# Minibinder variants against a Nif11 domain-containing protein

The target is a Nif11 domain-containing protein from Thermoleophilia.

Target sequence: MKVYHPKAKTSVETIRRFGELADRGGDAGVAAEAWANAGFDDSMTARWLEARCFDPDAARALTDLGVNPEQAAVRTPDGGDYLDTVGYKVANGDLTAGGGHARSLSSR

Starting binder sequence: SIEILKKYFELGSSEKIYLEAAREYKKENPKMSKAEVTVNMLLFVPKGNSAILARALKKYFSQ

Here is the predicted structure of the unmutated complex.
Amino acid sequence: MKVYHPKAKTSVETIRRFGELADRGGDAGVAAEAWANAGFDDSMTARWLEARCFDPDAARALTDLGVNPEQAAVRTPDGGDYLDTVGYKVANGDLTAGGGHARSLSSR
Amino acid sequence: SIEILKKYFELGSSEKIYLEAAREYKKENPKMSKAEVTVNMLLFVPKGNSAILARALKKYFSQ
């Protein structure tokens, strides 16, 4: 059963609900595929996007550290806008999407 | 308390310093979960250094 865990499915519709940050200024289909490949279905992807974590690799890394989306939605103390959450902080400036990049959490 | 995090984050921004910060923070808060340590440290880590902290946390919790 686990060996053939089907790829989670994140729809283009879910990505488009969260605007151009969620489609990363590009193709919502590519973004939806990236979220699915990271193991997130529509429900979980929406929860991470609600936390302002717009990078599926960041969401996966936080999940591996035991953080759920609601915990990642906590706002940083010096944030002045709603995008400045733990999830956003990890996704926006400190992590790079995609495999093989030197900037992913798994790569340093 | 967050005072120990601020102390360590002022010392520098290396993975080694962040590993020590995680160790000491968990030691002060022995009932704090892996997720709680992670979120609390990410809240206060200097901007631009979240990846370094996350690597240190992964190393700390893999021990």

All structures and binding changes described here are computational predictions, not experimental observations.

## Variant 1: S50->A

What happens when S50, in helix 4 of the starting binder, becomes alanine?

Result: The variant is predicted to bind more tightly and becomes the incumbent, the design on which further mutations are made. The serine touches and hydrogen-bonds to target D94, whereas alanine rests against target K89 and V90. Binder L57 also gains contact with target L65. A small nonpolar group seems to suit this spot better than a hydroxyl.

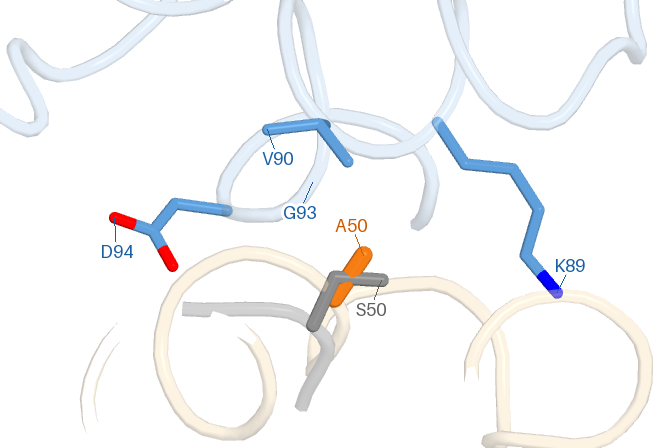
S50->A near target K89, V90 and D94, with the old side chain in gray, the new one in orange and target residues in blue. These views use one predicted model apiece and draw its polar contacts as dashes; the text counts only contacts that most of the models share.

## Variant 2: A35->N

How does the binder fare with asparagine replacing A35 in helix 3?

Result: It is predicted to bind far more weakly, so A35 stays. Alanine fits against target loop residues G66 and V67, while the variant cannot be placed reliably on the target. There may be too little room for a larger, polar side chain.

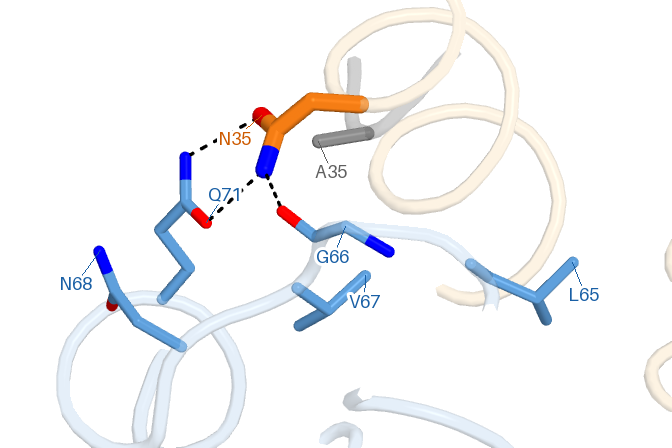
A35->N beside target L65, G66 and V67.

## Variant 3: K47->N

What follows from changing K47, in a binder loop, to asparagine?

Result: Predicted binding is about the same, and the incumbent stands. Lysine forms salt bridges with target D81 and D84, while asparagine only grazes target D84 and K89. The bridges apparently add little, as is common for charge pairs exposed to water.

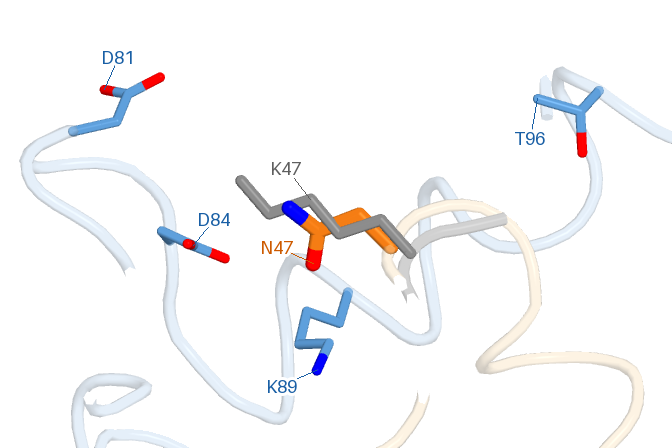
K47->N with target D81, D84 and K89.

## Variant 4: L57->M

Does it matter if methionine replaces L57 in binder helix 4?

Result: The variant is predicted to bind more weakly, and L57 is retained. Both side chains lie against target L65, so the contacts alone do not explain the difference. Methionine's greater flexibility could make it costlier to hold in place.

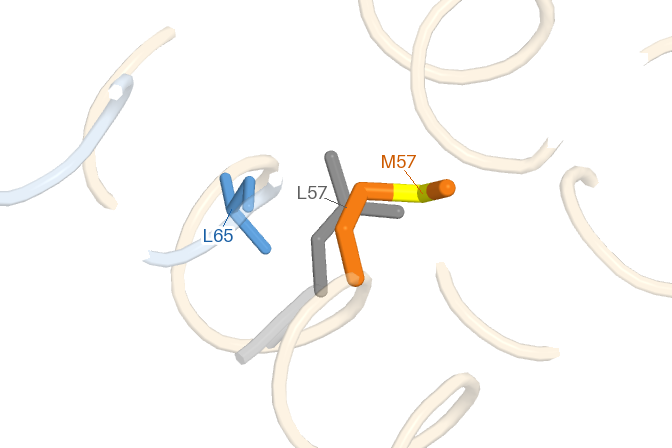
L57->M next to target L65.

## Variant 5: V45->A

What is the effect of shortening the binder's loop residue V45 to alanine?

Result: Much weaker binding is predicted, and the incumbent is unchanged. V45 hydrogen-bonds through its backbone to target K89, while the variant has no dependable bound arrangement. Alanine could make the same bond, so valine's branched side chain may help shape the loop that presents it.

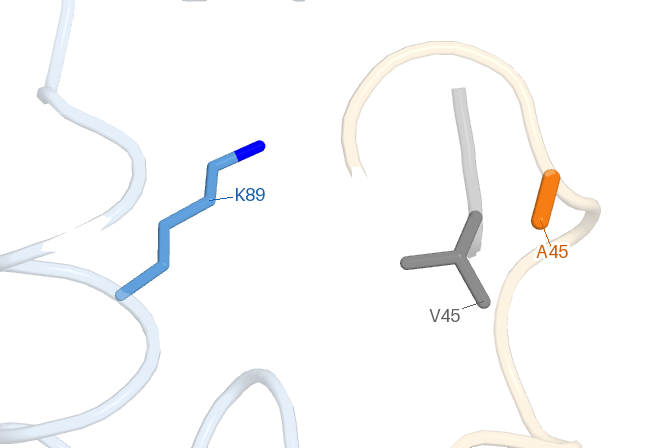
V45->A next to target K89.

## Variant 6: E15->K and V39->E

How does the binder respond to E15->K in helix 2 together with V39->E in helix 3?

Result: It is predicted to bind far more weakly, and neither mutation is kept. E15 has no stable contact with the target, whereas V39 touches target V67. The variant's position is uncertain. A charge against that nonpolar residue is the likelier cause, although the two mutations are not tested separately.

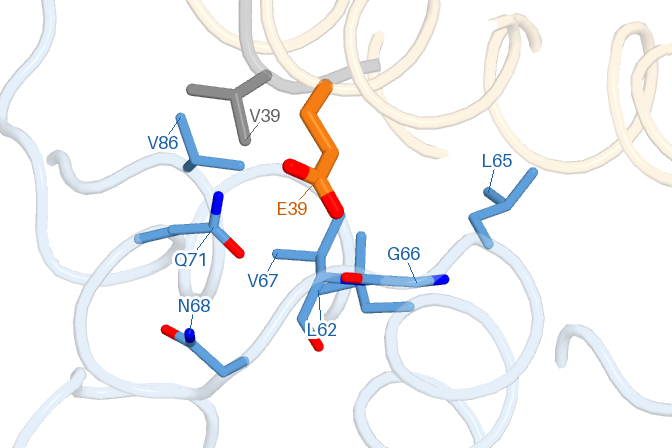
V39->E, with the variant overlaid on the incumbent's pose, near target V67, Q71 and V86.

## Variant 7: L42->Q and L43->Y

What if the adjacent L42 and L43 of binder helix 3 become glutamine and tyrosine?

Result: This pair is predicted to bind much more weakly and is set aside. In the incumbent, L42 meets target V86 and V90, L43 meets target V74, P77 and V86, and both backbones hydrogen-bond to target K89. No trustworthy complex emerges for the variant. Glutamine's polarity, tyrosine's bulk or both may disrupt this hydrophobic patch.

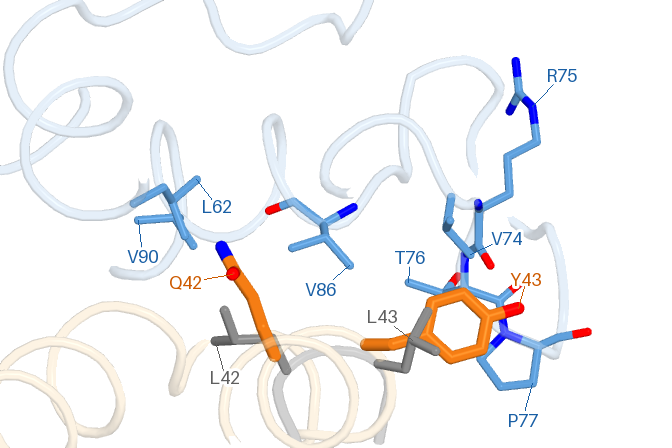
L42->Q and L43->Y, overlaid on the incumbent's pose, with target V74, P77, V86 and V90.

## Variant 8: K34->L

How does leucine compare with lysine at position 34 of binder helix 3?

Result: The leucine variant is predicted to bind more weakly, so K34 remains. Lysine leans on target L65, but leucine finds no lasting contact, although binder V39 now reaches target Q71. Lysine's long hydrocarbon stem may span a distance that leucine cannot.

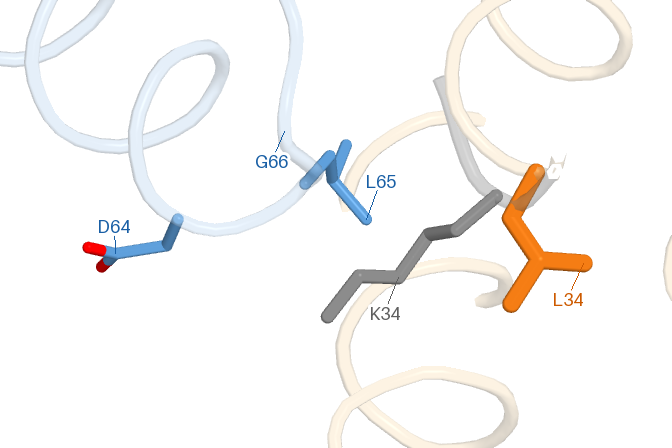
K34->L near target D64, L65 and G66.

## Variant 9: A50->K and R55->E

What comes of combining A50->K and R55->E in binder helix 4?

Result: The model predicts far weaker binding, and the incumbent holds. A50 sits against target K89 and V90, while R55 has no consistent partner on the target. The variant cannot be positioned with confidence. Lysine at position 50 might crowd the site and repel target K89, but the charge reversal at 55 could also contribute.

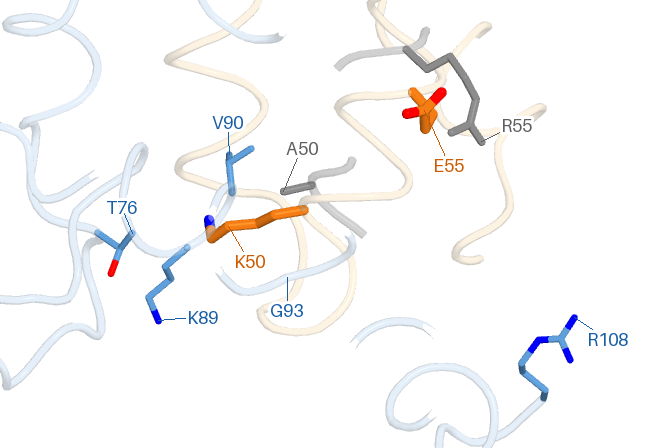
A50->K and R55->E with target K89, V90, G93 and R108.

## Variant 10: L43->I

What happens when L43 in binder helix 3 is exchanged for its isomer, isoleucine?

Result: The design is predicted to bind more tightly and takes over as the incumbent. Isoleucine preserves the contacts with target V74 and P77 and the backbone hydrogen bond to target K89, but no longer touches target V86. These contacts do not account for the gain, which may reflect a better match in shape.

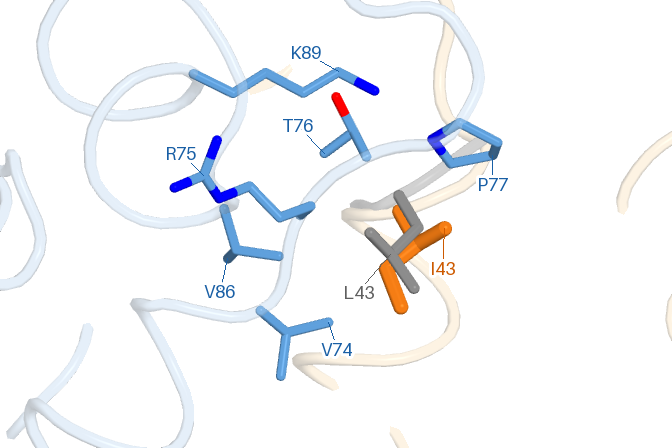
L43->I among target V74, P77, V86 and K89.

## Variant 11: A35->E

How does glutamate perform in place of A35 in binder helix 3?

Result: The variant is expected to bind more weakly and is not carried forward. Alanine touches both G66 and V67 of the target, while glutamate retains only G66. Together with A35->N, this suggests a preference for a small nonpolar residue, though it leaves unclear why asparagine costs more.

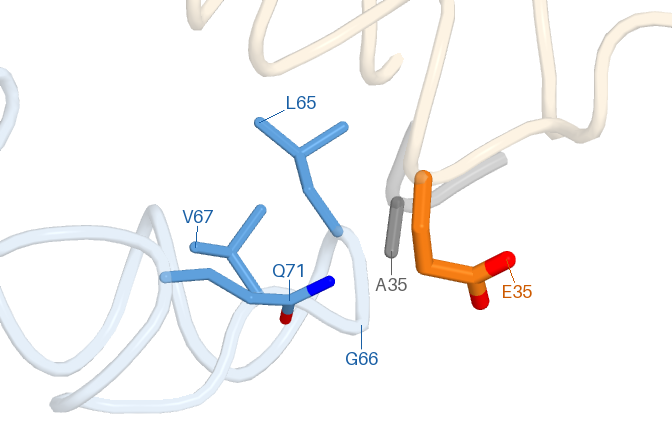
A35->E beside target G66, V67 and Q71.

## Variant 12: K58->R

What does swapping K58 for arginine do in binder helix 4?

Result: Predicted binding is essentially unchanged, and so the incumbent stays. Arginine keeps lysine's contacts with target A61 and L65 and adds a salt bridge to target D64, while binder A51 picks up target G93. As at position 47, a charge pair seems to bring little net benefit.

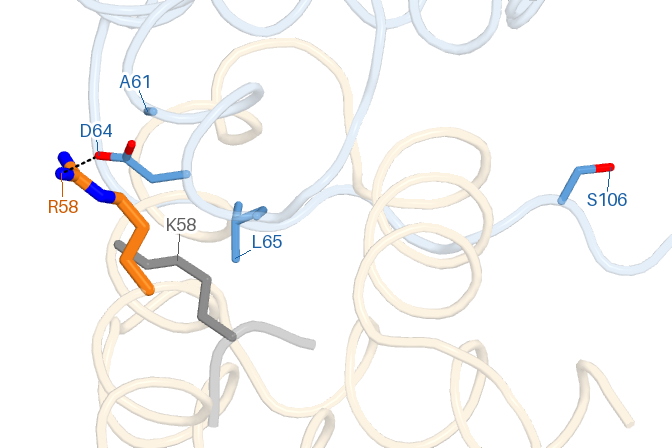
K58->R with target A61, D64 and L65.

## Variant 13: A54->V and K58->I

How does the binder fare with both A54->V and K58->I in helix 4?

Result: It is predicted to bind more tightly, and both mutations enter the incumbent. A54 only brushes target L65, whereas valine nestles against target V90 and L95. At position 58, isoleucine keeps contact with target L65 and gives up target A61. Branched nonpolar side chains plausibly cover this hydrophobic surface better, but neither mutation can be credited alone.

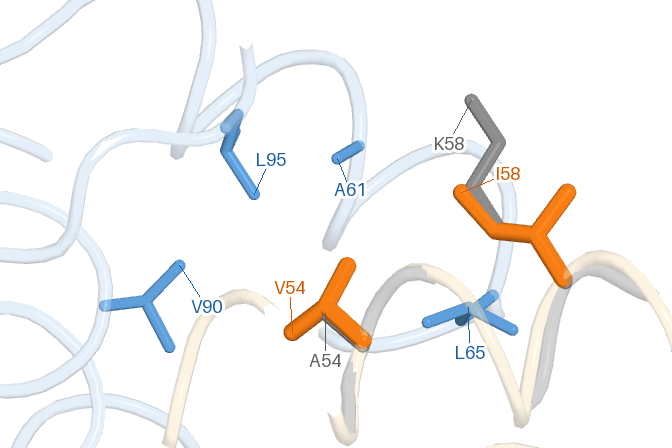
A54->V and K58->I, with the previous binder overlaid on the new pose, near target A61, L65, V90 and L95.

## Variant 14: R55->K

Does replacing R55 with lysine in binder helix 4 make a difference?

Result: The variant is predicted to bind about as tightly as the incumbent, which keeps R55. Arginine now lies against target G98, and lysine makes no persistent contact. That touch on a target loop appears to be dispensable.

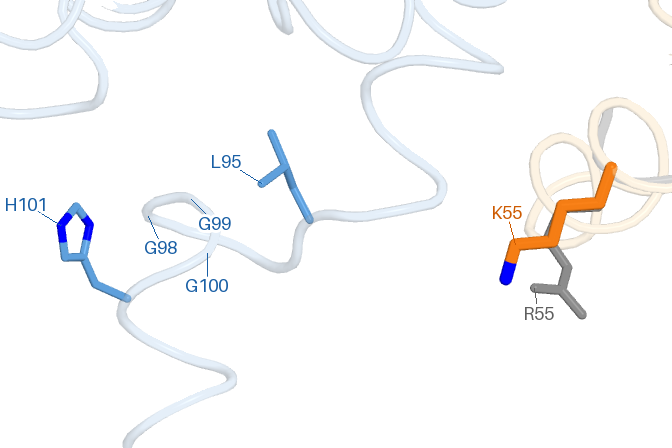
R55->K near target L95, G98 and G99.

## Variant 15: K34->L and T38->K

What happens when K34->L is paired with T38->K in binder helix 3?

Result: The combination is predicted to bind far more weakly, and neither mutation is adopted. Position 34 again loses target L65. T38 touches target L65 and V67, but lysine holds only L65. Binder A35 also parts from target G66 and V67, and binder L42 from target V90. K34->L alone costs less, albeit in an earlier incumbent, so the long, charged residue at 38 probably adds to the loss by unseating the helix.

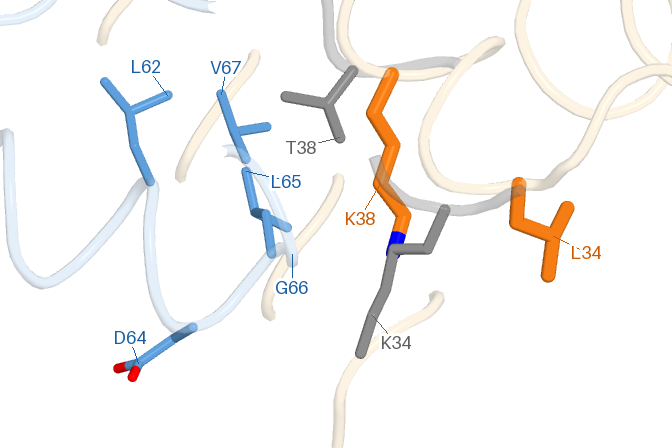
K34->L and T38->K with target L65, G66 and V67.

## Variant 16: F44->I

What is the effect of isoleucine in place of F44 at the end of binder helix 3?

Result: Computed binding stays about level, and F44 is kept. The aromatic ring rests on target P77, while isoleucine merely skims target K89. Binder K47 also gains contact with target K89. Either the ring contributes little or the new contact offsets its loss.

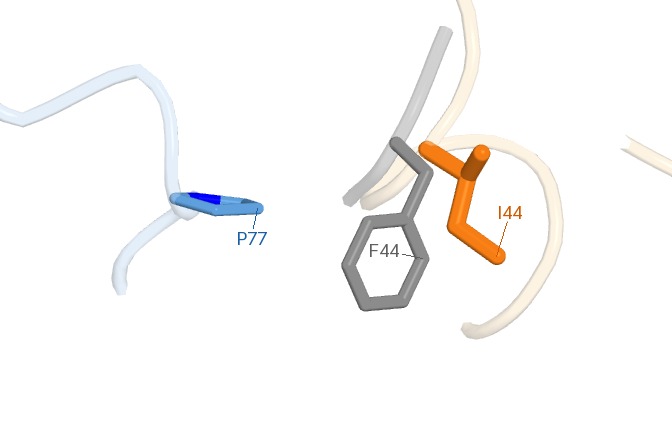
F44->I next to target P77.

## The final design

The best design overall is variant 13, which carries L43->I, S50->A, A54->V and K58->I. It is predicted to bind far more tightly than the starting binder, and its interface is modelled with confidence.

Final binder sequence: SIEILKKYFELGSSEKIYLEAAREYKKENPKMSKAEVTVNMLIFVPKGNAAILVRALIKYFSQ

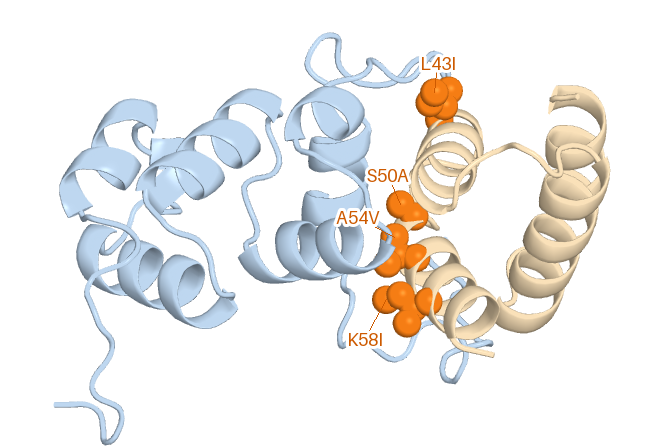
The whole final complex, with the target in pale blue, the binder in pale orange and the side chains that differ from the start as orange spheres.

## What this target wants from a binder

The predictions favor nonpolar side chains of well-matched size against target L65, V67, V74, P77, V86, V90 and L95. On binder helix 3, that means a long lysine at 34, a small alanine at 35, compact residues such as T38 and V39, leucine at 42 and isoleucine at 43. The backbones of binder residues 42, 43 and 45 hydrogen-bond to target K89, and valine is strongly preferred to alanine at 45.

On binder helix 4, they favor alanine at 50, leucine over methionine at 57, and the pairing of V54 with I58. The salt bridges seen at binder positions 47 and 58 make little predicted difference, and positions 44 and 55 tolerate the single mutations tried.

The predictions argue against larger polar residues at binder position 35. They also caution against charge at 38, 39 and 50, polarity at 42 and a bulky aromatic at 43, though that evidence comes from paired mutations.